Engineer: How can a binder cover a greasy patch of protein while satisfying the charged and polar groups around it? The site is on the large ribosomal subunit protein uL6m from Saccharomycetales, and the binder is a nanobody.

Target: MNIPGLTIRSFSTASRVLSHVGKKPIKLYEGVSYTVQEIPSDFCRTFRRANQTFVLDRQVVIEGPLGKLRTPIPGFVNIAQDPVTKNLLVSVADPEVKVQRSLWGTYRTLLSNNVIGTSEGHLAILKFVGTGYRASLEKDEVTGGDVVALKIGLPYTPKLKVPKGLKVSSPSPARLVIEGTDKQQVKLFAAVIREFRKPEPYKGKGIFVNDEKIVLKQRKVK

Starting nanobody: EVQLVESGGGVVQPGGSLRLSCAASGFTFSILFMSWVRQAPGKGPEWVSAINLVYGNKYYADSVKGRFTISRDNSKNTLYLQMNSLRPEDTALYYCAKDPHGVERLRKKISSQGTLVTVSS

Computed backbone of the complex, before any changes:
Amino acid sequence: MNIPGLTIRSFSTASRVLSHVGKKPIKLYEGVSYTVQEIPSDFCRTFRRANQTFVLDRQVVIEGPLGKLRTPIPGFVNIAQDPVTKNLLVSVADPEVKVQRSLWGTYRTLLSNNVIGTSEGHLAILKFVGTGYRASLEKDEVTGGDVVALKIGLPYTPKLKVPKGLKVSSPSPARLVIEGTDKQQVKLFAAVIREFRKPEPYKGKGIFVNDEKIVLKQRKVK
Amino acid sequence: EVQLVESGGGVVQPGGSLRLSCAASGFTFSILFMSWVRQAPGKGPEWVSAINLVYGNKYYADSVKGRFTISRDNSKNTLYLQMNSLRPEDTALYYCAKDPHGVERLRKKISSQGTLVTVSS
């Protein structure tokens, strides 16, 4: 709904934000909903930025077919739904303040990832490159949960319990697929696995995430 | 840049104990693993232990299992190695590293020189 007398504010905001990530609407897919909830003061977290302390006193709860995710937000971040398009709009109290402008884009991205994650999901694909490099899926003997075992040229076999909220599959011994609703959780688990054998530039061996590429080098011996 | 400073080494008799510390500073937010590596006089580097800072898994070389314990204090960005039942063959210069095998620390010429542990009568 457009209110008479807001044209100057809309014009100023639009002309300033044409290249700004925070202003971009978030499409709210069918079956995805949001709520904004206060966090009781005893459970609020804080963060520091630009020598200021900010309290995360509210959270945006996004729920879709695949699950529910929460994003704590500081007091200067506001969420509204466009009554015509139904898209989510993220705004900040003062976009001229550097810390708020920077975090505007950050929170828009976090919320967009949660909309996608609760509707379509996020995934990471790991590729194991090297003679005998492979992964297998096992069950934890105590909990019955999934465990990833890595055969990557080490004298021991690293084993990693699959965190709650993630699903791991292995379409071939040289490939793992990690799926989940929380993009950061998916990326973090992939990064931990990659850390055991980062891609090396001489033979191109290692664990590659998604479309990761490296430039090969000549060996230097001195 | 991440800075790593080791401390806690010293001279101890066989069977004794020491606790090594590794203080991490700088841009530590991306560190997923930390490890301990040692180098005895006249020998190549030997991996000792590693800890996954995200999920808490701990790994030990067979030579130290049951005697050494790796841990960390998140509030102080500090990695520890508790060394019990020390043997003369544990004598070495000990380094910490920000990767699971310690290889990057040894290749990249870290500014600190490690902490010396000597186990002798």

Analyst: It has to match the shape and repay any polar group it strips of water. Every structure and outcome here is a prediction, with no affinity measurement behind it. Numbering runs sequentially along each chain, without an antibody scheme.

Engineer: The binder's Leu32 rests on target Ala191 and Val192, and its Tyr55 on Pro163, Phe189 and Val192. Would L32I with Y55D likely compromise the hold?

Analyst: Yes, severely, and no reliable bound structure is predicted. Placing a charge against nonpolar residues is a plausible cause, though this pair doesn't separate the two effects.

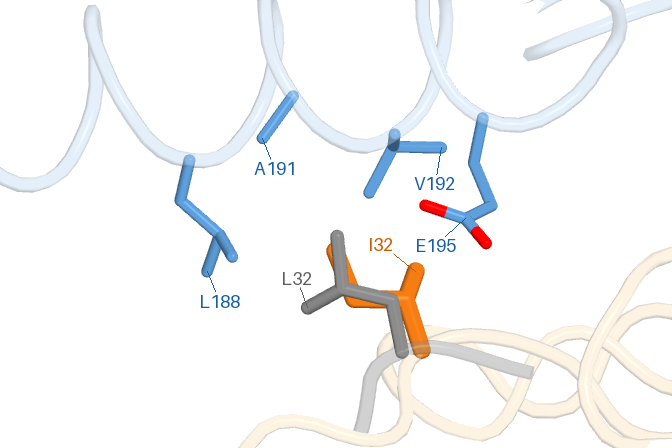
L32I beside target Leu188, Ala191, Val192 and Glu195, with the old side chain gray, the new one orange and target residues blue. Only one of the repeated predictions is pictured each time, with dashes for its possible hydrogen bonds; a bond that most other predictions lack is treated as absent in the text.

Engineer: Is L32V alone, at that same Ala191 and Val192 contact, better, worse or the same as the start?

Analyst: Predicted to be worse, with uncertain placement on the target. Valine is shorter and branches nearer the backbone, so it may not reach the helix as leucine does.

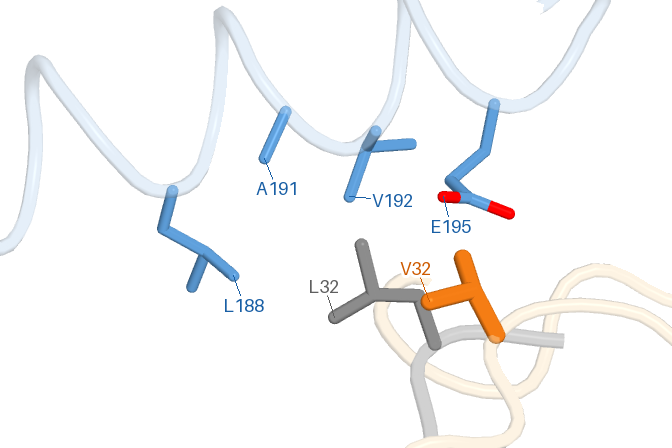
L32V near target Ala191 and Val192.

Engineer: The binder's Asn52 only grazes target Leu160 and Val192, while its Tyr59 lies against Tyr156, Pro158 and Phe196. Does the mutant with N52P and Y59F lose affinity?

Analyst: Yes, predicted affinity drops sharply, and there are no trustworthy contacts to explain it. Proline might distort the binder's loop, but the missing hydroxyl could also matter.

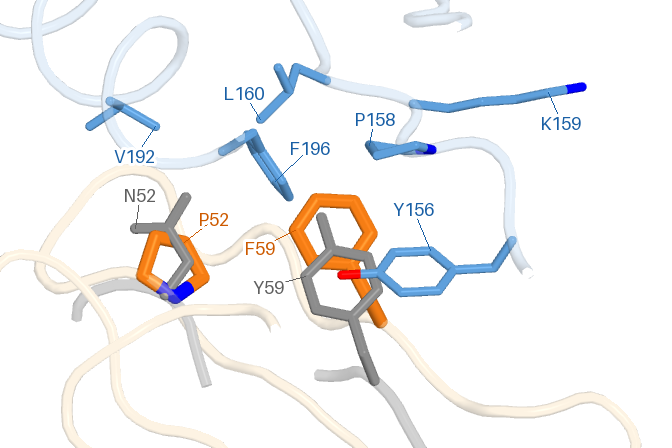
N52P and Y59F with target Tyr156, Pro158, Leu160, Val192 and Phe196.

Engineer: The binder's His101 touches target Leu154 and hydrogen-bonds to the Phe196 backbone. Would H101L loosen the grip?

Analyst: Unlikely; the modelled grip stays about the same, so histidine remains. Leucine gives up the hydrogen bond but meets target Leu154 and Pro155, and the binder's Pro100 gains contact with Phe196. The added packing may offset the lost bond.

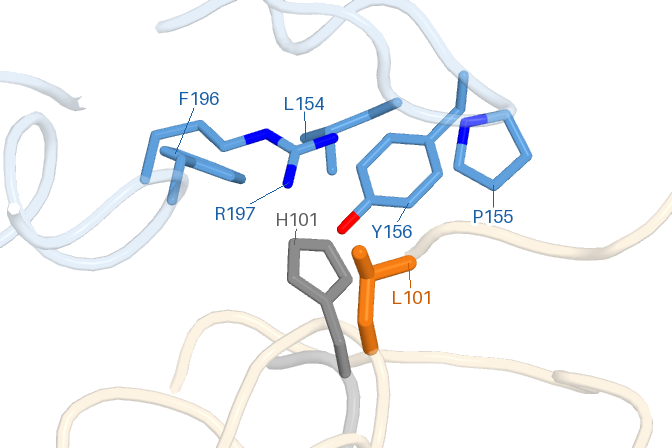
H101L beside target Leu154, Pro155 and Phe196.

Engineer: The binder's Pro100 sits against target Glu195. How does P100K compare with the best design so far?

Analyst: Far worse in the prediction, with no convincing binding arrangement. Lysine beside glutamate looks attractive on paper, but proline's compact, rigid ring may be what shapes this loop to fit.

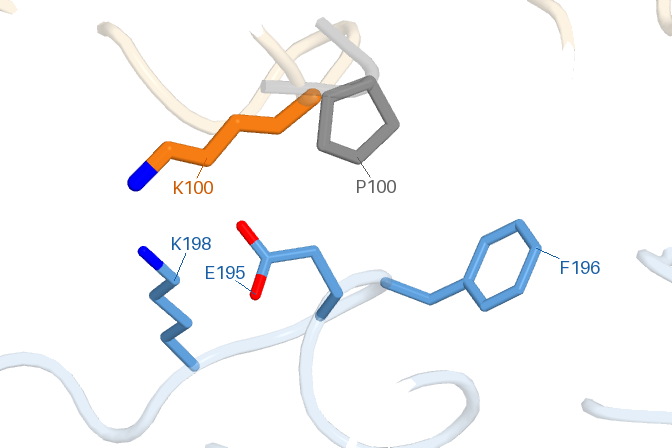
P100K near target Glu195, Phe196 and Lys198.

Engineer: Back to the binder's Leu32, on target Ala191 and Val192. Does L32Y cost affinity?

Analyst: No, computed affinity is roughly preserved, and the start stays in place. Tyrosine touches target Ala191 and Glu195, while the binder's Pro100 adds a backbone hydrogen bond to Tyr156 and contact with Phe196. Position 32 seems to tolerate extra length better than shortening.

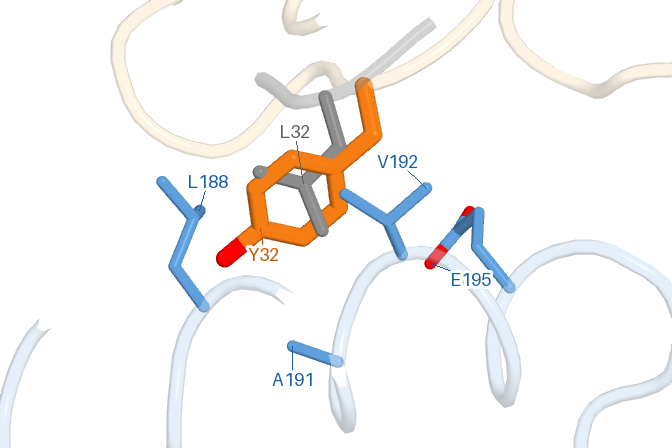
L32Y alongside target Ala191, Val192 and Glu195.

Engineer: Would Y55E, replacing the ring that covers target Pro163, Phe189 and Val192, compromise the hold?

Analyst: Yes, a large loss is expected, and the binder finds no dependable position. This mutation stands alone, so position 55 is responsible. Glutamate probably sacrifices the ring's packing and brings a charge that this nonpolar patch cannot compensate.

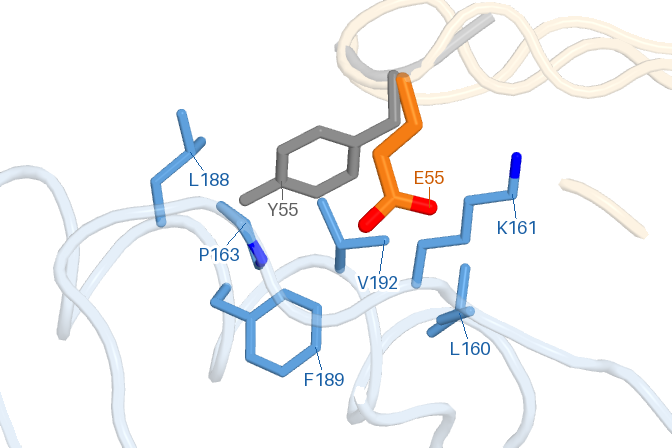
Y55E laid onto the earlier design's pose, near target Pro163, Phe189 and Val192.

Engineer: Y55V changes that same ring, and H101W replaces the histidine at target Leu154 and Phe196. Together, are they better, worse or the same?

Analyst: Much worse by prediction, without a credible complex. Valine is nonpolar but may be too small for the patch, or tryptophan may crowd its neighbors. Either could contribute.

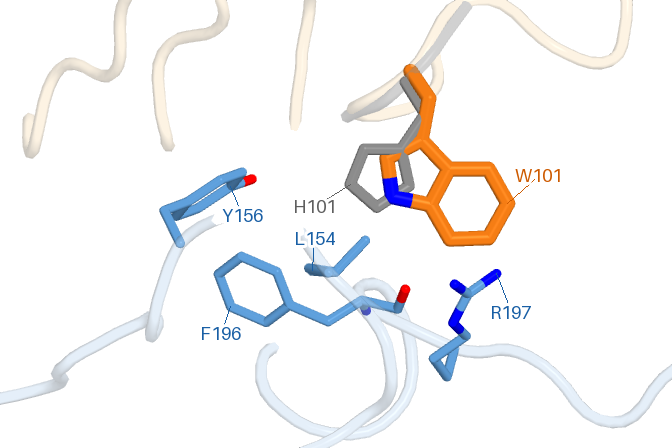
H101W laid onto the earlier design's pose, near target Leu154, Tyr156 and Phe196.

Engineer: Y59M replaces the tyrosine on target Tyr156, Pro158 and Phe196, and H101N the histidine on Leu154 and the Phe196 backbone. Does this mutant lose affinity?

Analyst: No, it gains a great deal of predicted affinity and becomes the best design so far, so both mutations carry forward. The binder's Asn101 keeps histidine's contacts and adds a hydrogen bond to target Tyr156. Its Met59 packs only against target Phe196, which its Pro100 now also touches. The new bond and methionine's flexibility may both help, but neither mutation is tested alone.

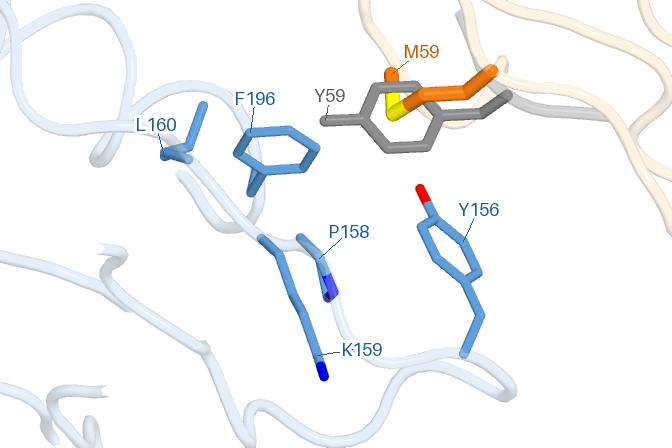
Y59M with target Tyr156, Pro158 and Phe196.

Engineer: The binder's Val54 leans on target Leu188 and Val192, and its Arg107 just brushes Tyr202. Would adding V54Y and R107I weaken the hold?

Analyst: Yes, probably by a lot, and the modelled placement is unreliable. Tyrosine may be too bulky where valine meets the helix, although an effect of removing arginine can't be excluded.

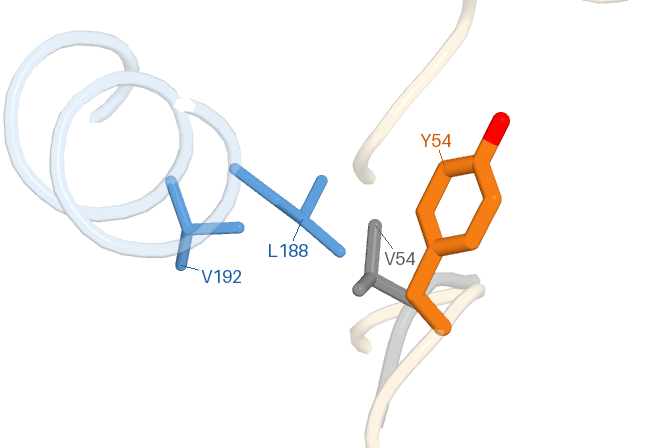
V54Y beside target Leu188 and Val192.

Engineer: Y55L removes the ring from target Pro163, Phe189 and Val192, and K98N removes a binder lysine close to the like-charged target Lys198. Where does that pair rank?

Analyst: Far below the best design so far, with no clear bound arrangement predicted. Any relief of repulsion is evidently insufficient. Leucine may be a poor substitute for a broad, flat ring, or the lysine may support the binder's own structure.

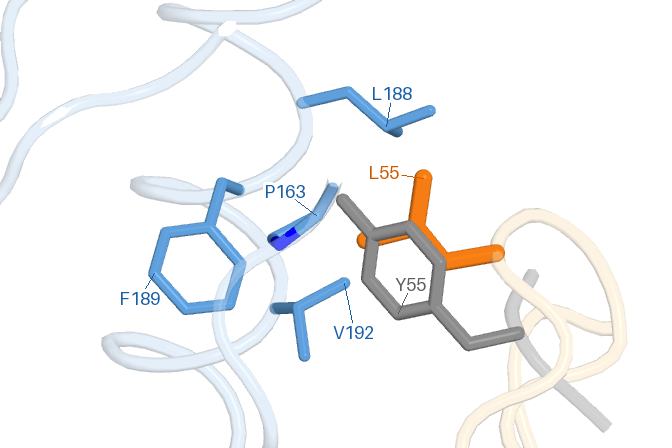
Y55L near target Pro163, Phe189 and Val192.

Engineer: The binder's Pro100 now contacts target Glu195 and Phe196. Is affinity lost with P100W?

Analyst: Yes, computed affinity falls. Tryptophan lies against target Leu154, Tyr156 and Phe196 and hydrogen-bonds to the backbone of Glu195 and Phe196. The binder's Asp99 gains a salt bridge to target Lys198 but approaches the like-charged Glu195. Meanwhile its Asn101 loses Leu154 and the Phe196 backbone bond, and its Glu104 loses a salt bridge to Lys198. The large ring seems to win contacts by rearranging the loop at its neighbors' expense.

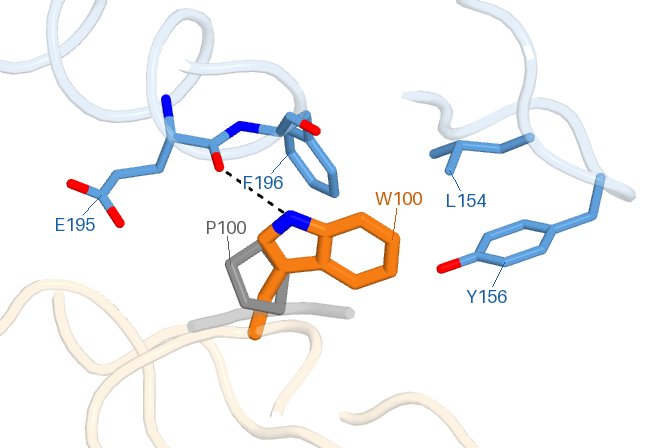
P100W among target Leu154, Tyr156, Glu195 and Phe196.

Engineer: The binder's Phe33 presses on target Val192, Glu195 and Phe196. Would F33H compromise the hold?

Analyst: Unlikely; the hold is predicted to tighten, and this mutation is kept. Histidine still meets Val192 and Phe196, and it hydrogen-bonds to Glu195 through both side chain and backbone. A polar ring probably suits this boundary between greasy and charged surface, even though the binder's Glu104 loses its salt bridge to target Lys198.

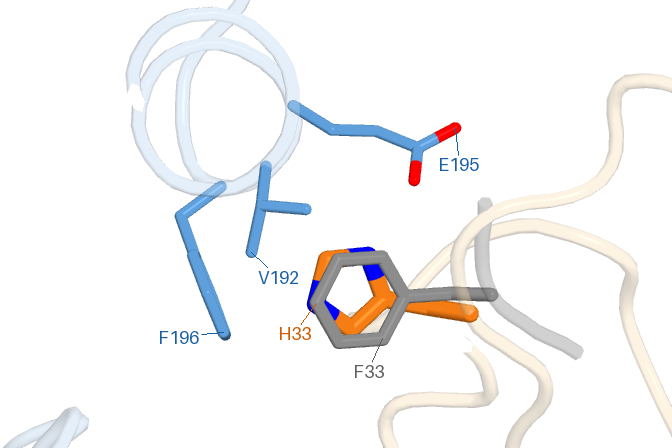
F33H beside target Val192, Glu195 and Phe196.

Engineer: In that design, the binder's Met59 reaches target Tyr156, Pro158 and Phe196. Is M59V better, worse or the same?

Analyst: Worse, according to the prediction. Valine retains only Tyr156, and the binder's Asn101 loses its hydrogen bond to that residue, although its Glu104 regains the bridge to target Lys198. Valine is probably too short to span this surface.

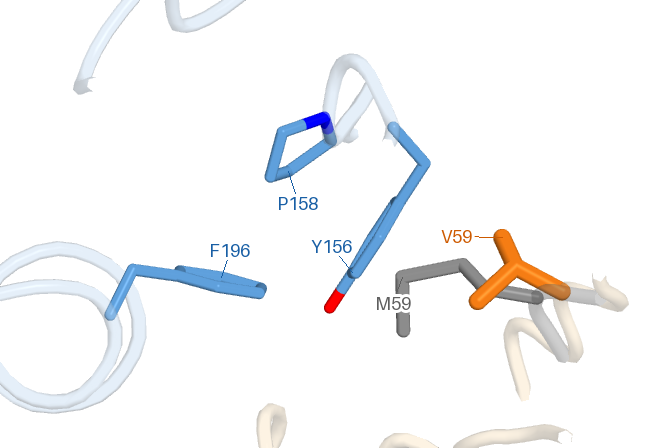
M59V with target Tyr156, Pro158 and Phe196.

Engineer: Which design comes out best overall?

Analyst: The one carrying F33H, Y59M and H101N. It is predicted to bind far better than the start, and its interface is modelled with confidence.

Its sequence: EVQLVESGGGVVQPGGSLRLSCAASGFTFSILHMSWVRQAPGKGPEWVSAINLVYGNKMYADSVKGRFTISRDNSKNTLYLQMNSLRPEDTALYYCAKDPNGVERLRKKISSQGTLVTVSS

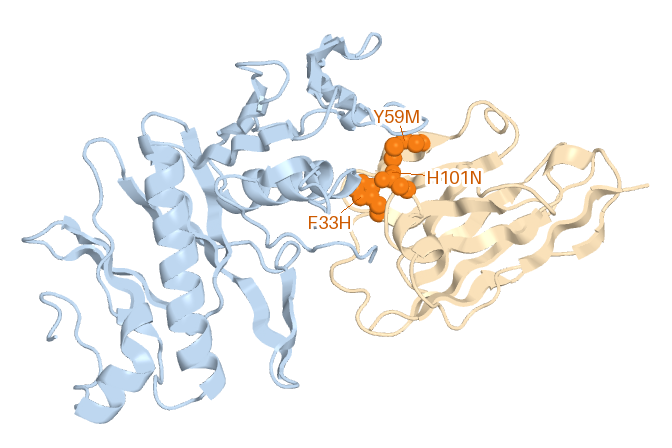
The whole final complex, with the target pale blue, the binder pale orange and side chains that differ from the start as orange spheres.

Engineer: What does this target want from a binder?

Analyst: The predictions favor nonpolar cover over the helix around target Val192 and Phe196, with hydrogen bonds at the edges. On the binder, that means aromatic Tyr55 against target Pro163, Phe189 and Val192, where it also bonds to the Phe189 backbone in the final model. Beside it sit compact Val54 and a side chain with at least leucine's reach at 32. The binder's Trp47 and long, flexible Met59 cover target Tyr156, while its Pro100 likely shapes the loop. At the edges, its His33 offers a polar ring to target Glu195, and its Asn101 a small amide to Tyr156 and the Phe196 backbone, though the gain from Asn101 is seen only together with Met59.

The predictions argue against a negative charge at binder position 55, valine at 32 or 59, and lysine or tryptophan at 100. Smaller nonpolar residues at 55, proline at 52 and tyrosine at 54 are suspect too, but appear only in paired mutations. An added contact or salt bridge is no guarantee of improvement, so each is best weighed against what neighboring residues give up.